# Substitutions in an antibody Fv designed against glutaredoxin-1

The target was mammalian glutaredoxin-1: MAQEFVNCKIQPGKVVVFIKPTCPYCRRAQEILSQLPIKQGLLEFVDITATNHTNEIQDYLQQLTGARTVPRVFIGKDCIGGCSDLVSLQQSGELLTRLKQIGALQ

The starting Fv, numbered sequentially along each chain, was: VH: EVKLEESGGGLVQPGGSMKLSCVASRFEFELLKFNWVRQSPEKGLEWVAQIPAEEDELATHYAESVKGRFTISRDDSKSSVYLQMNNLRAEDTGIYYCTGTFLANWGQGTLVTVSA VL: DIVMTQAAPSVPVTPGESVSISCRSSKSLPHRYGLGGLYWFLQRPGQSPQLLIYRASYRLSGVPDRFSGSGSGTAFTLRISRVEAEDVGVYYCMQGFEFPYTFGAGTKLELK

In silico complex, binder last:
Amino acid sequence: MAQEFVNCKIQPGKVVVFIKPTCPYCRRAQEILSQLPIKQGLLEFVDITATNHTNEIQDYLQQLTGARTVPRVFIGKDCIGGCSDLVSLQQSGELLTRLKQIGALQ
Amino acid sequence: EVKLEESGGGLVQPGGSMKLSCVASRFEFELLKFNWVRQSPEKGLEWVAQIPAEEDELATHYAESVKGRFTISRDDSKSSVYLQMNNLRAEDTGIYYCTGTFLANWGQGTLVTVSA
Amino acid sequence: DIVMTQAAPSVPVTPGESVSISCRSSKSLPHRYGLGGLYWFLQRPGQSPQLLIYRASYRLSGVPDRFSGSGSGTAFTLRISRVEAEDVGVYYCMQGFEFPYTFGAGTKLELK
């Protein structure tokens, strides 16, 4: 089920981004997060097109977060939004603060 | 940090028009959303409009009091956000702030006075 | 539109006291929605509003730990422990859950 698929990925202490490989905003989110010293295994990019259930996953993400668009960025159990929200956190200095708070930084 | 600077305010007669500008000094301006928020003694703080980044499924949004009269726009090549204000009314008087997506960054504001 | 109500227009306080400022919404506000959610701002005299709290309880980096936010649903509180002279100004709540975003009318914190 899409709900179980999504919920199993979201974990305390982990950064999870739901993506589509063809999305330029998803690539930018990957670039931003991959440059940070996140502990090995605590950063995961989840390709929602890798299964037959992309629409169901996006519908559940809409229900869970208020938006069905990708990227959908989770820092621990908290959804921070999409690419523009991630960039806003980075530029305000809050991104590293949030990552430290969940214990994700090396 | 995003730095925002508003300009273009001044005195205008009722029914008139004015265009406000907000210059952002930051990388990746095109990936950010921006808001206009105004402040008056009578109404306090009032959100006016938001322009999205280029993300899919996003639209501009307006407060009901300004729909049809105000237009928010952006020019990514100039790192600028604009508010075109038409058919101005006395109740549009106030200090207009430009803010970023997260509302952590505010400019110093530009005063708009609508008076005969 | 969601109406945000700050019932107290002003709160007098002696430095060193703790105070709470209340904000109520006309509609239950959902949990875990984006970055902002329920915001608290401080506007000091002659300055632009300054963000203190987002998502009801997340203190922005650089904001002193004597500021804290709490609440959910329709009732939200900003608590300021050990009030200092620099805390004087007007405190606004705002909901960023749905358009149009809406502010409370503000609560002025004044020294006695």
């Amino acid at each position: 089920m899409a709900q179980e698929f999504v919920n199993c990925k979201i974990q305390p202490g982990k950064v999870v981004v739901f993506i589509k490989p063809t999305c330029p905003y998803c690539r930018r989110a990957q670039e931003i997060l991959s440059q940070l010293p996140i502990k090995q295994g605590l950063l995961e990019f989840v390709d929602i097109t890798a299964t037959n259930h992309t629409n169901e996953i996006q519908d559940y993400l809409q229900q869970l977060t208020g938006a069905r668009t990708v990227p959908r960025v989770f820092i621990g159990k908290d959804c921070i939004g999409g690419c523009s929200d991630l960039v806003s956190l980075q530029q305000s200095g809050e991104l590293l603060t949030r990552l430290k708070q969940i214990g994700a930084l090396q | 940090e995003v730095k925002l600077e508003e300009s273009g305010g001044g005195l205008v007669q009722p029914g008139g028009s004015m265009k406000l500008s907000c210059v952002a000094s930051r990388f990746e301006f095109e990936l950010l959303k921006f808001n206009w928020v105004r402040q008056s003694p009578e109404k306090g703080l009032e959100w006016v409009a938001q322009i999205p980044a280029e993300e899919d499924e996003l639209a501009t949004h307006y407060a009901e009091s300004v729909k049809g009269r105000f237009t928010i726009s952006r020019d990514d090549s100039k790192s600028s956000v604009y508010l075109q204000m038409n058919n101005l009314r006395a109740e549009d008087t106030g200090i207009y702030y430009c803010t970023g997506t997260f509302l952590a960054n505010w400019g110093q504001g530009t005063l708009v006075t609508v008076s005969a | 539109d969601i109406v945000m109500t700050q019932a107290a227009p002003s709160v007098p306080v002696t430095p060193g006291e703790s105070v709470s400022i209340s904000c109520r919404s006309s509609k239950s506000l959902p949990h875990r929605y984006g970055l902002g959610g329920l915001y608290w701002f401080l506007q000091r005299p002659g300055q632009s509003p300054q963000l203190l709290i987002y998502r009801a309880s997340y203190r922005l980096s650089g904001v002193p730990d004597r500021f804290s936010g709490s609440g959910s649903g329709t009732a939200f509180t900003l608590r300021i422990s050990r009030v200092e002279a620099e805390d004087v100004g007007v405190y606004y709540c705002m909901q960023g859950f749905e358009f149009p975003y809406t502010f409370g009318a503000g609560t002025k914190l004044e020294l006695k």

All structures and binding outcomes here were computed predictions, with no experiment behind them.

## Variant 1

Heavy threonine 101, which grazed target Asp85 and Ser88, was changed to tyrosine. With this substitution, the predicted verdict was little change in binding, and the starting design remained the reference. The tyrosine only brushed Asp85, so the larger ring apparently found nothing more to engage.

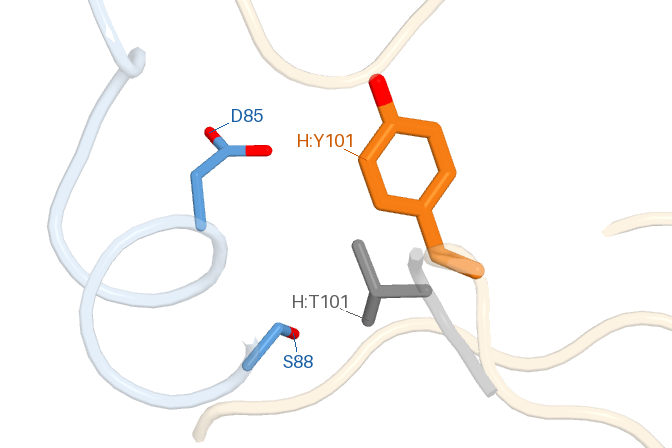
Heavy threonine 101 to tyrosine, with the old side chain in gray, the new one in orange, and target Asp85 and Ser88 in blue. Dashes in these pictures mark polar contacts in a single prediction; a bond that most other predictions lack is treated as absent in the text.

## Variant 2

Heavy lysine 33, which rested against target Ser84, was changed to arginine. The substitution was expected to improve binding, and this variant became the reference. Arginine formed a hydrogen bond to Ser84 and a salt bridge with target Asp85. Its broad guanidinium group probably reached polar partners on this helix that the lysine amine had missed.

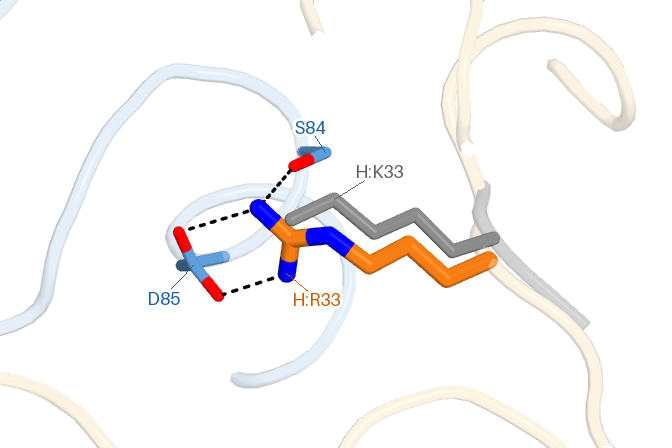
Heavy lysine 33 to arginine, beside target Ser84 and Asp85.

## Variant 3

Light leucine 35 to phenylalanine came with light tyrosine 54 to aspartate. The leucine lay against target Ile80, Asp85 and Leu89, and the framework tyrosine hydrogen-bonded to target Glu94. With this pair, the binder ended up with far worse predicted binding, and both were dropped.

The phenylalanine met target Thr65 instead, and the aspartate paired with target Arg98. Light Arg55 and Tyr58 lost their salt bridge and hydrogen bond to target Asp78. That disrupted network may explain the loss, though either substitution could have caused it.

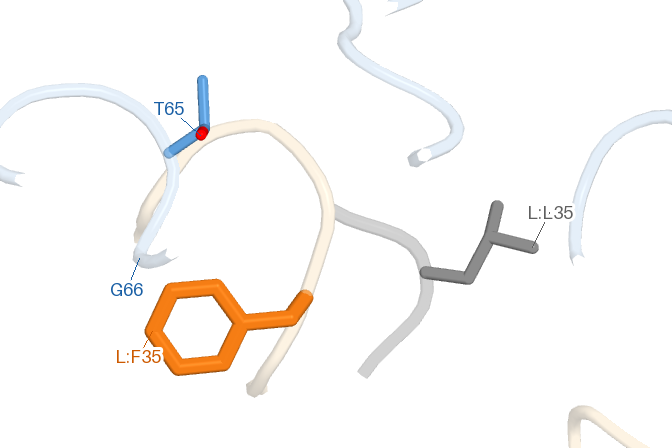
Light leucine 35 to phenylalanine near target Thr65 and Gly66, with the old binder laid onto the new pose.

## Variant 4

This variant combined heavy glutamate 57 to aspartate, heavy phenylalanine 102 to leucine and light tyrosine 33 to proline. The glutamate had no stable contact, the phenylalanine touched target Ser88 and Leu89, and the tyrosine touched target Leu64, Thr65 and Cys79. The binder bearing all three was predicted to perform like the reference, which was retained.

Aspartate stayed free of the target, leucine skimmed its Ser92 and Glu94, and proline kept the Thr65 and Cys79 contacts. Neither aromatic ring seemed essential in this combination.

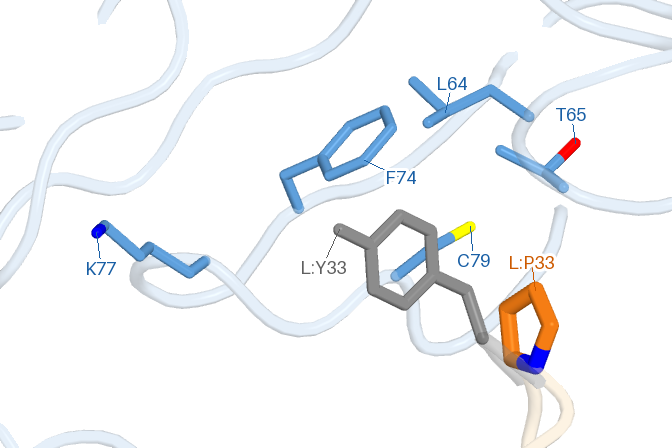
Light tyrosine 33 to proline, with target Leu64, Thr65, Phe74, Lys77 and Cys79.

## Variant 5

Heavy glutamate 55 to leucine was paired with light serine 61 to tryptophan. The glutamate sat against target Tyr25, Gly82 and Cys83, hydrogen-bonding to the backbone of Cys83 and Ser84 and to the Ser84 side chain. The serine hydrogen-bonded to target Glu94 and Thr97. In the calculations, the pair appeared to compromise binding severely and was discarded.

The complex could not be placed reliably, so no new contacts could be read. A plausible cause was that neither new side chain could reproduce its predecessor's hydrogen bonds.

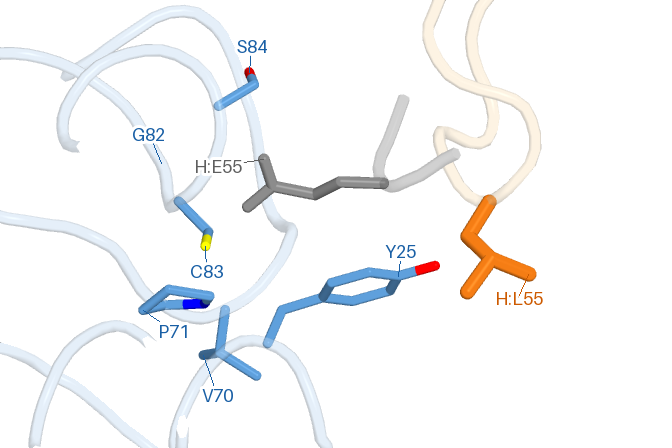
Heavy glutamate 55 to leucine near target Tyr25, Gly82, Cys83 and Ser84, with the variant laid onto the earlier design's pose.

## Variant 6

Heavy glutamate 57 to glycine and light leucine 29 to phenylalanine altered two loop residues without persistent target contacts. Introduced into the reference, they produced a gain in predicted binding, and both were carried forward.

Neither new residue engaged the target. Heavy Leu31 gained a backbone hydrogen bond to target Ser84, while heavy Arg33 lost its bond to that serine. The loops may have settled differently, but the contacts did not clearly explain the gain.

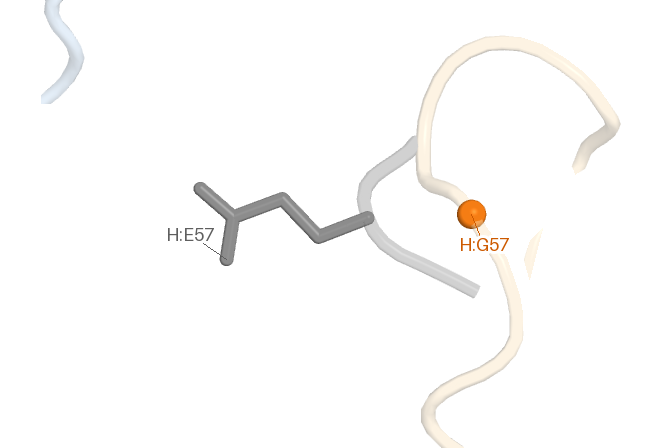
Heavy glutamate 57 to glycine, with the old binder laid onto the new pose and no target residue close enough to draw.

## Variant 7

Heavy glutamate 55 to methionine came with light leucine 60 to arginine. The glutamate hydrogen-bonded to target Cys83 and Ser84, and the leucine leaned on target Glu94. With both introduced, the computed verdict was impaired binding, and the reference stood.

Methionine still touched target Tyr25 and Cys83 but made none of the hydrogen bonds, and arginine merely grazed Glu94 without a salt bridge. As in variant 5, removing the carboxylate was a likely cost, although neither variant tested that alone.

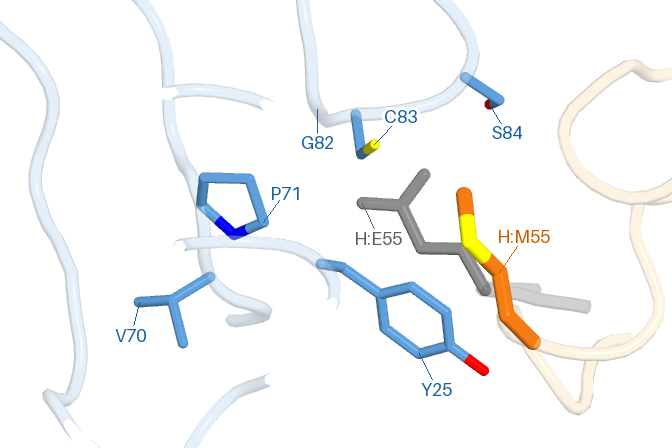
Heavy glutamate 55 to methionine, near target Tyr25, Gly82, Cys83 and Ser84.

## Variant 8

Heavy leucine 31 was changed to methionine. This CDR-H1 leucine nestled against target Tyr25, Arg28 and Val87, with a backbone hydrogen bond to target Ser84. The substitution was expected to leave binding much as it was and was not kept. Methionine preserved all those contacts, suggesting that either medium-sized hydrophobic side chain suited the patch.

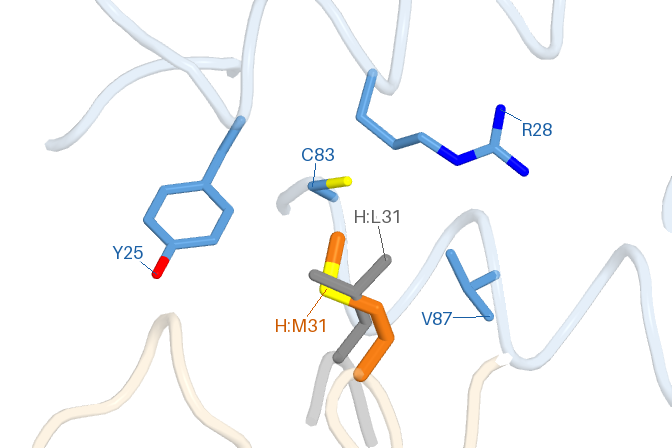
Heavy leucine 31 to methionine, with target Tyr25, Arg28, Cys83 and Val87.

## Variant 9

The substitutions were heavy phenylalanine 27 to arginine, heavy arginine 33 to leucine and light arginine 59 to isoleucine. The phenylalanine's backbone bonded to target Gln91, heavy Arg33 paired with target Asp85, and light Arg59 brushed target Glu94 and Arg98. This binder ended up far worse in modelled binding and was set aside.

The backbone bond to Gln91 survived and isoleucine still brushed Glu94, but leucine only grazed target Ser84. Losing the Asp85 salt bridge probably mattered, consistent with variant 2. Light Arg55 also came close to target Arg98, a possible repulsion, so the cause could not be pinned on one change.

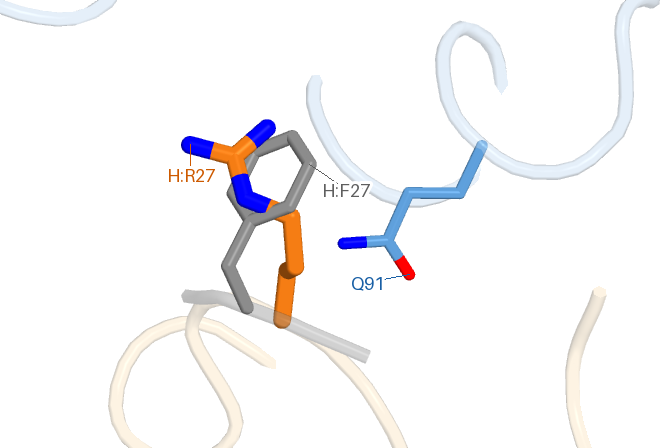
Heavy phenylalanine 27 to arginine, beside target Gln91.

## Variant 10

Heavy proline 52 to glycine, heavy phenylalanine 102 to leucine and light glycine 34 to alanine came together. The proline had no lasting contact, the phenylalanine touched target Leu89, Ser92 and Glu94, and the glycine shared a backbone hydrogen bond with target Cys79. The binder bearing them outperformed the reference in the prediction and replaced it.

The new glycine made no stable contact, and the leucine and alanine touched the target only lightly. Elsewhere, heavy Glu28, heavy Thr101 and light Tyr54 gained contacts with target Val87, Ser88 and Leu89, respectively. The Fv may have seated better along that helix, but no single substitution could be credited, and the same leucine had appeared in neutral variant 4.

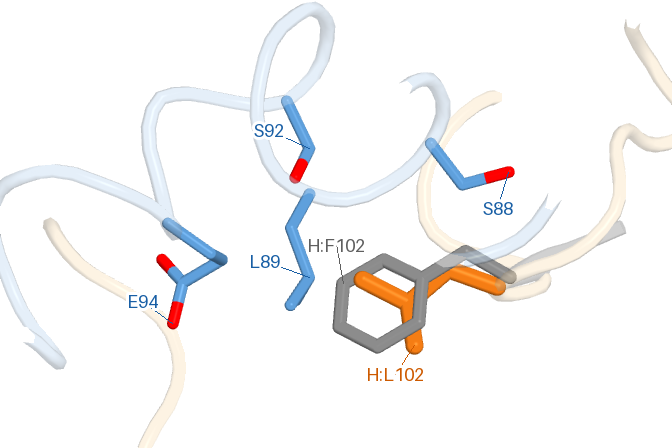
Heavy phenylalanine 102 to leucine, with target Ser88, Leu89, Ser92 and Glu94.

## Variant 11

Light proline 30, a CDR-L1 residue with no regular target partner, was changed to serine. By the calculations, the substitution appeared neutral, and it was not adopted. Serine found no partner either, and the loop apparently tolerated losing proline's rigidity.

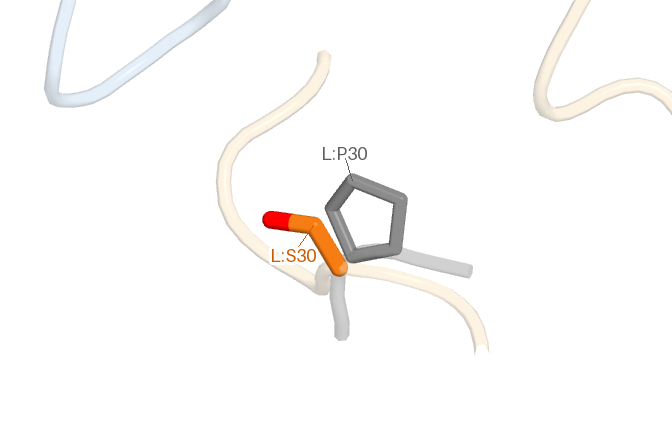
Light proline 30 to serine, with no target residue close enough to draw.

## Variant 12

The light chain received histidine 31 to asparagine, leucine 38 to valine and glycine 96 to alanine, all at positions without sustained target contact. Placed in the reference, they produced no net change in predicted binding and were not retained.

The new residues also stayed off the target. A few contacts shifted elsewhere, including loss of the backbone bond from light Arg59 to target Arg98, seemingly at little overall cost.

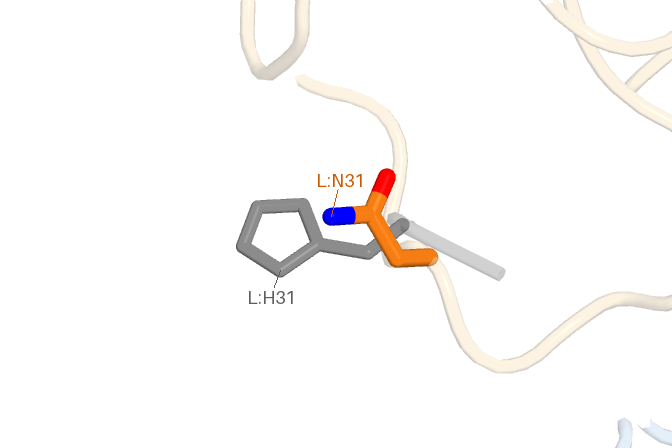
Light histidine 31 to asparagine, with no target residue within drawing range.

## Variant 13

Light histidine 31, which had no firm target contact, was changed to asparagine by itself. The predicted verdict was essentially unchanged binding, and the reference stayed. Asparagine just reached target Leu64, probably too lightly to matter.

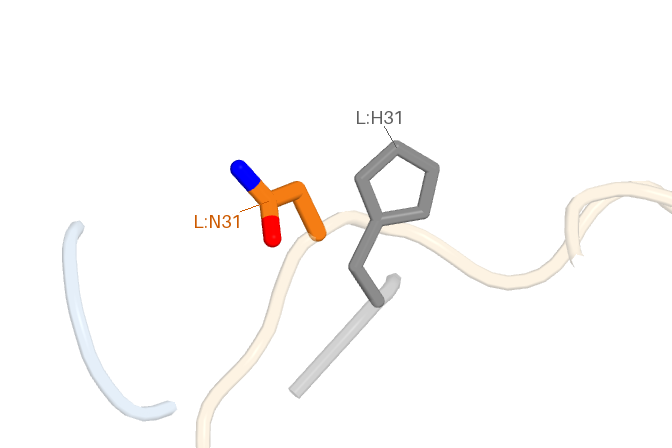
Light histidine 31 to asparagine, with no target residue near enough to show.

## Variant 14

Light glycine 36, which did not consistently meet the target, was changed to alanine. This was expected to leave binding about the same and was not carried forward. Alanine made no stable contact either. Heavy Arg26 and Phe27 gained hydrogen bonds to target Gln91, which apparently added little.

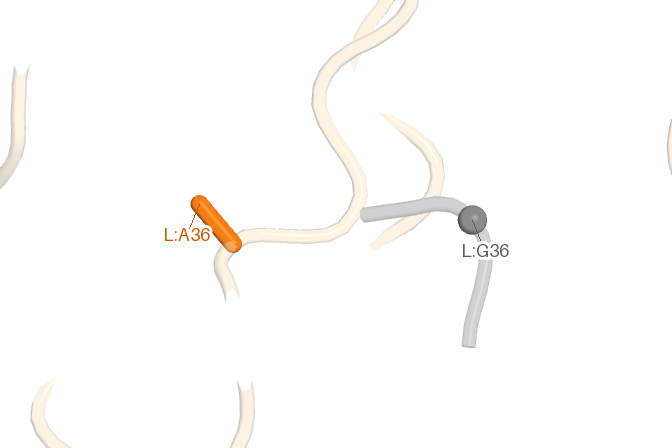
Light glycine 36 to alanine, with the old binder laid onto the new pose and no target residue close enough to draw.

## Variant 15

Heavy aspartate 56, in glancing contact with target Ser84, was changed to asparagine. The binder ended up with about the same predicted binding, so the reference held. Asparagine touched Ser84 just as lightly, and heavy Arg33 regained its hydrogen bond there. The charge at heavy position 56 seemed dispensable.

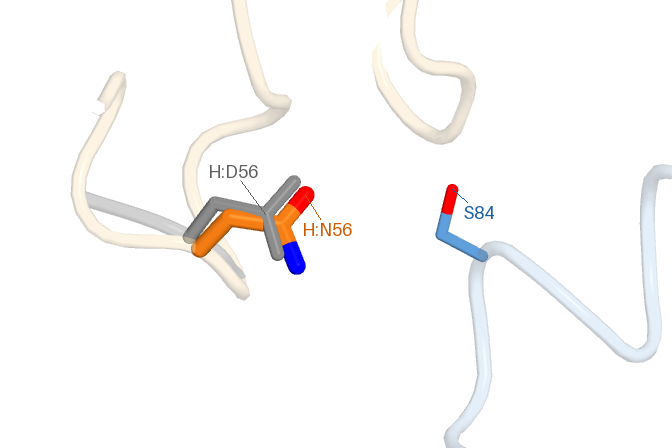
Heavy aspartate 56 to asparagine, beside target Ser84.

## What the predictions favored

Variant 10 was the best design, with a confidently modelled interface and far better predicted binding than the start. Its heavy chain carried lysine 33 to arginine, proline 52 to glycine, glutamate 57 to glycine and phenylalanine 102 to leucine. Its light chain carried leucine 29 to phenylalanine and glycine 34 to alanine.

Its sequence was: VH: EVKLEESGGGLVQPGGSMKLSCVASRFEFELLRFNWVRQSPEKGLEWVAQIGAEEDGLATHYAESVKGRFTISRDDSKSSVYLQMNNLRAEDTGIYYCTGTLLANWGQGTLVTVSA VL: DIVMTQAAPSVPVTPGESVSISCRSSKSFPHRYALGGLYWFLQRPGQSPQLLIYRASYRLSGVPDRFSGSGSGTAFTLRISRVEAEDVGVYYCMQGFEFPYTFGAGTKLELK

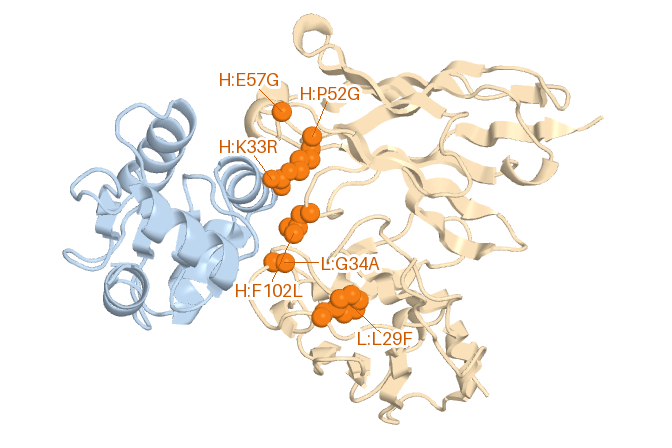
The final complex, with the target in pale blue, the binder in pale orange and side chains that differ from the start as orange spheres.

On the heavy chain, the predictions favored arginine at 33 to pair with target Asp85, the only gain traced to a single substitution. They also favored keeping glutamate at 55 to hydrogen-bond with target Cys83 and Ser84. Hydrophobic side chains at heavy 31 and 32 covered target Tyr25, Val87 and Ser88, with leucine or methionine serving at 31, while heavy Glu28 paired with target Arg28.

On the light chain, the favored design held target Asp78 with Arg32, Arg55 and Tyr58, and surrounded target Glu94 with Tyr54, Leu60 and Ser61. Light Tyr33 rested on target Leu64 and Thr65, and light Leu35 on target Asp85.

The predictions disfavored combinations that put hydrophobic residues in place of the polar anchors at heavy 33, heavy 55 or light 61, or that enlarged light 35 while making light 54 acidic. They favored preserving those anchors while varying nearby loop residues with little direct contact, where changes were mostly tolerated and sometimes accompanied a gain.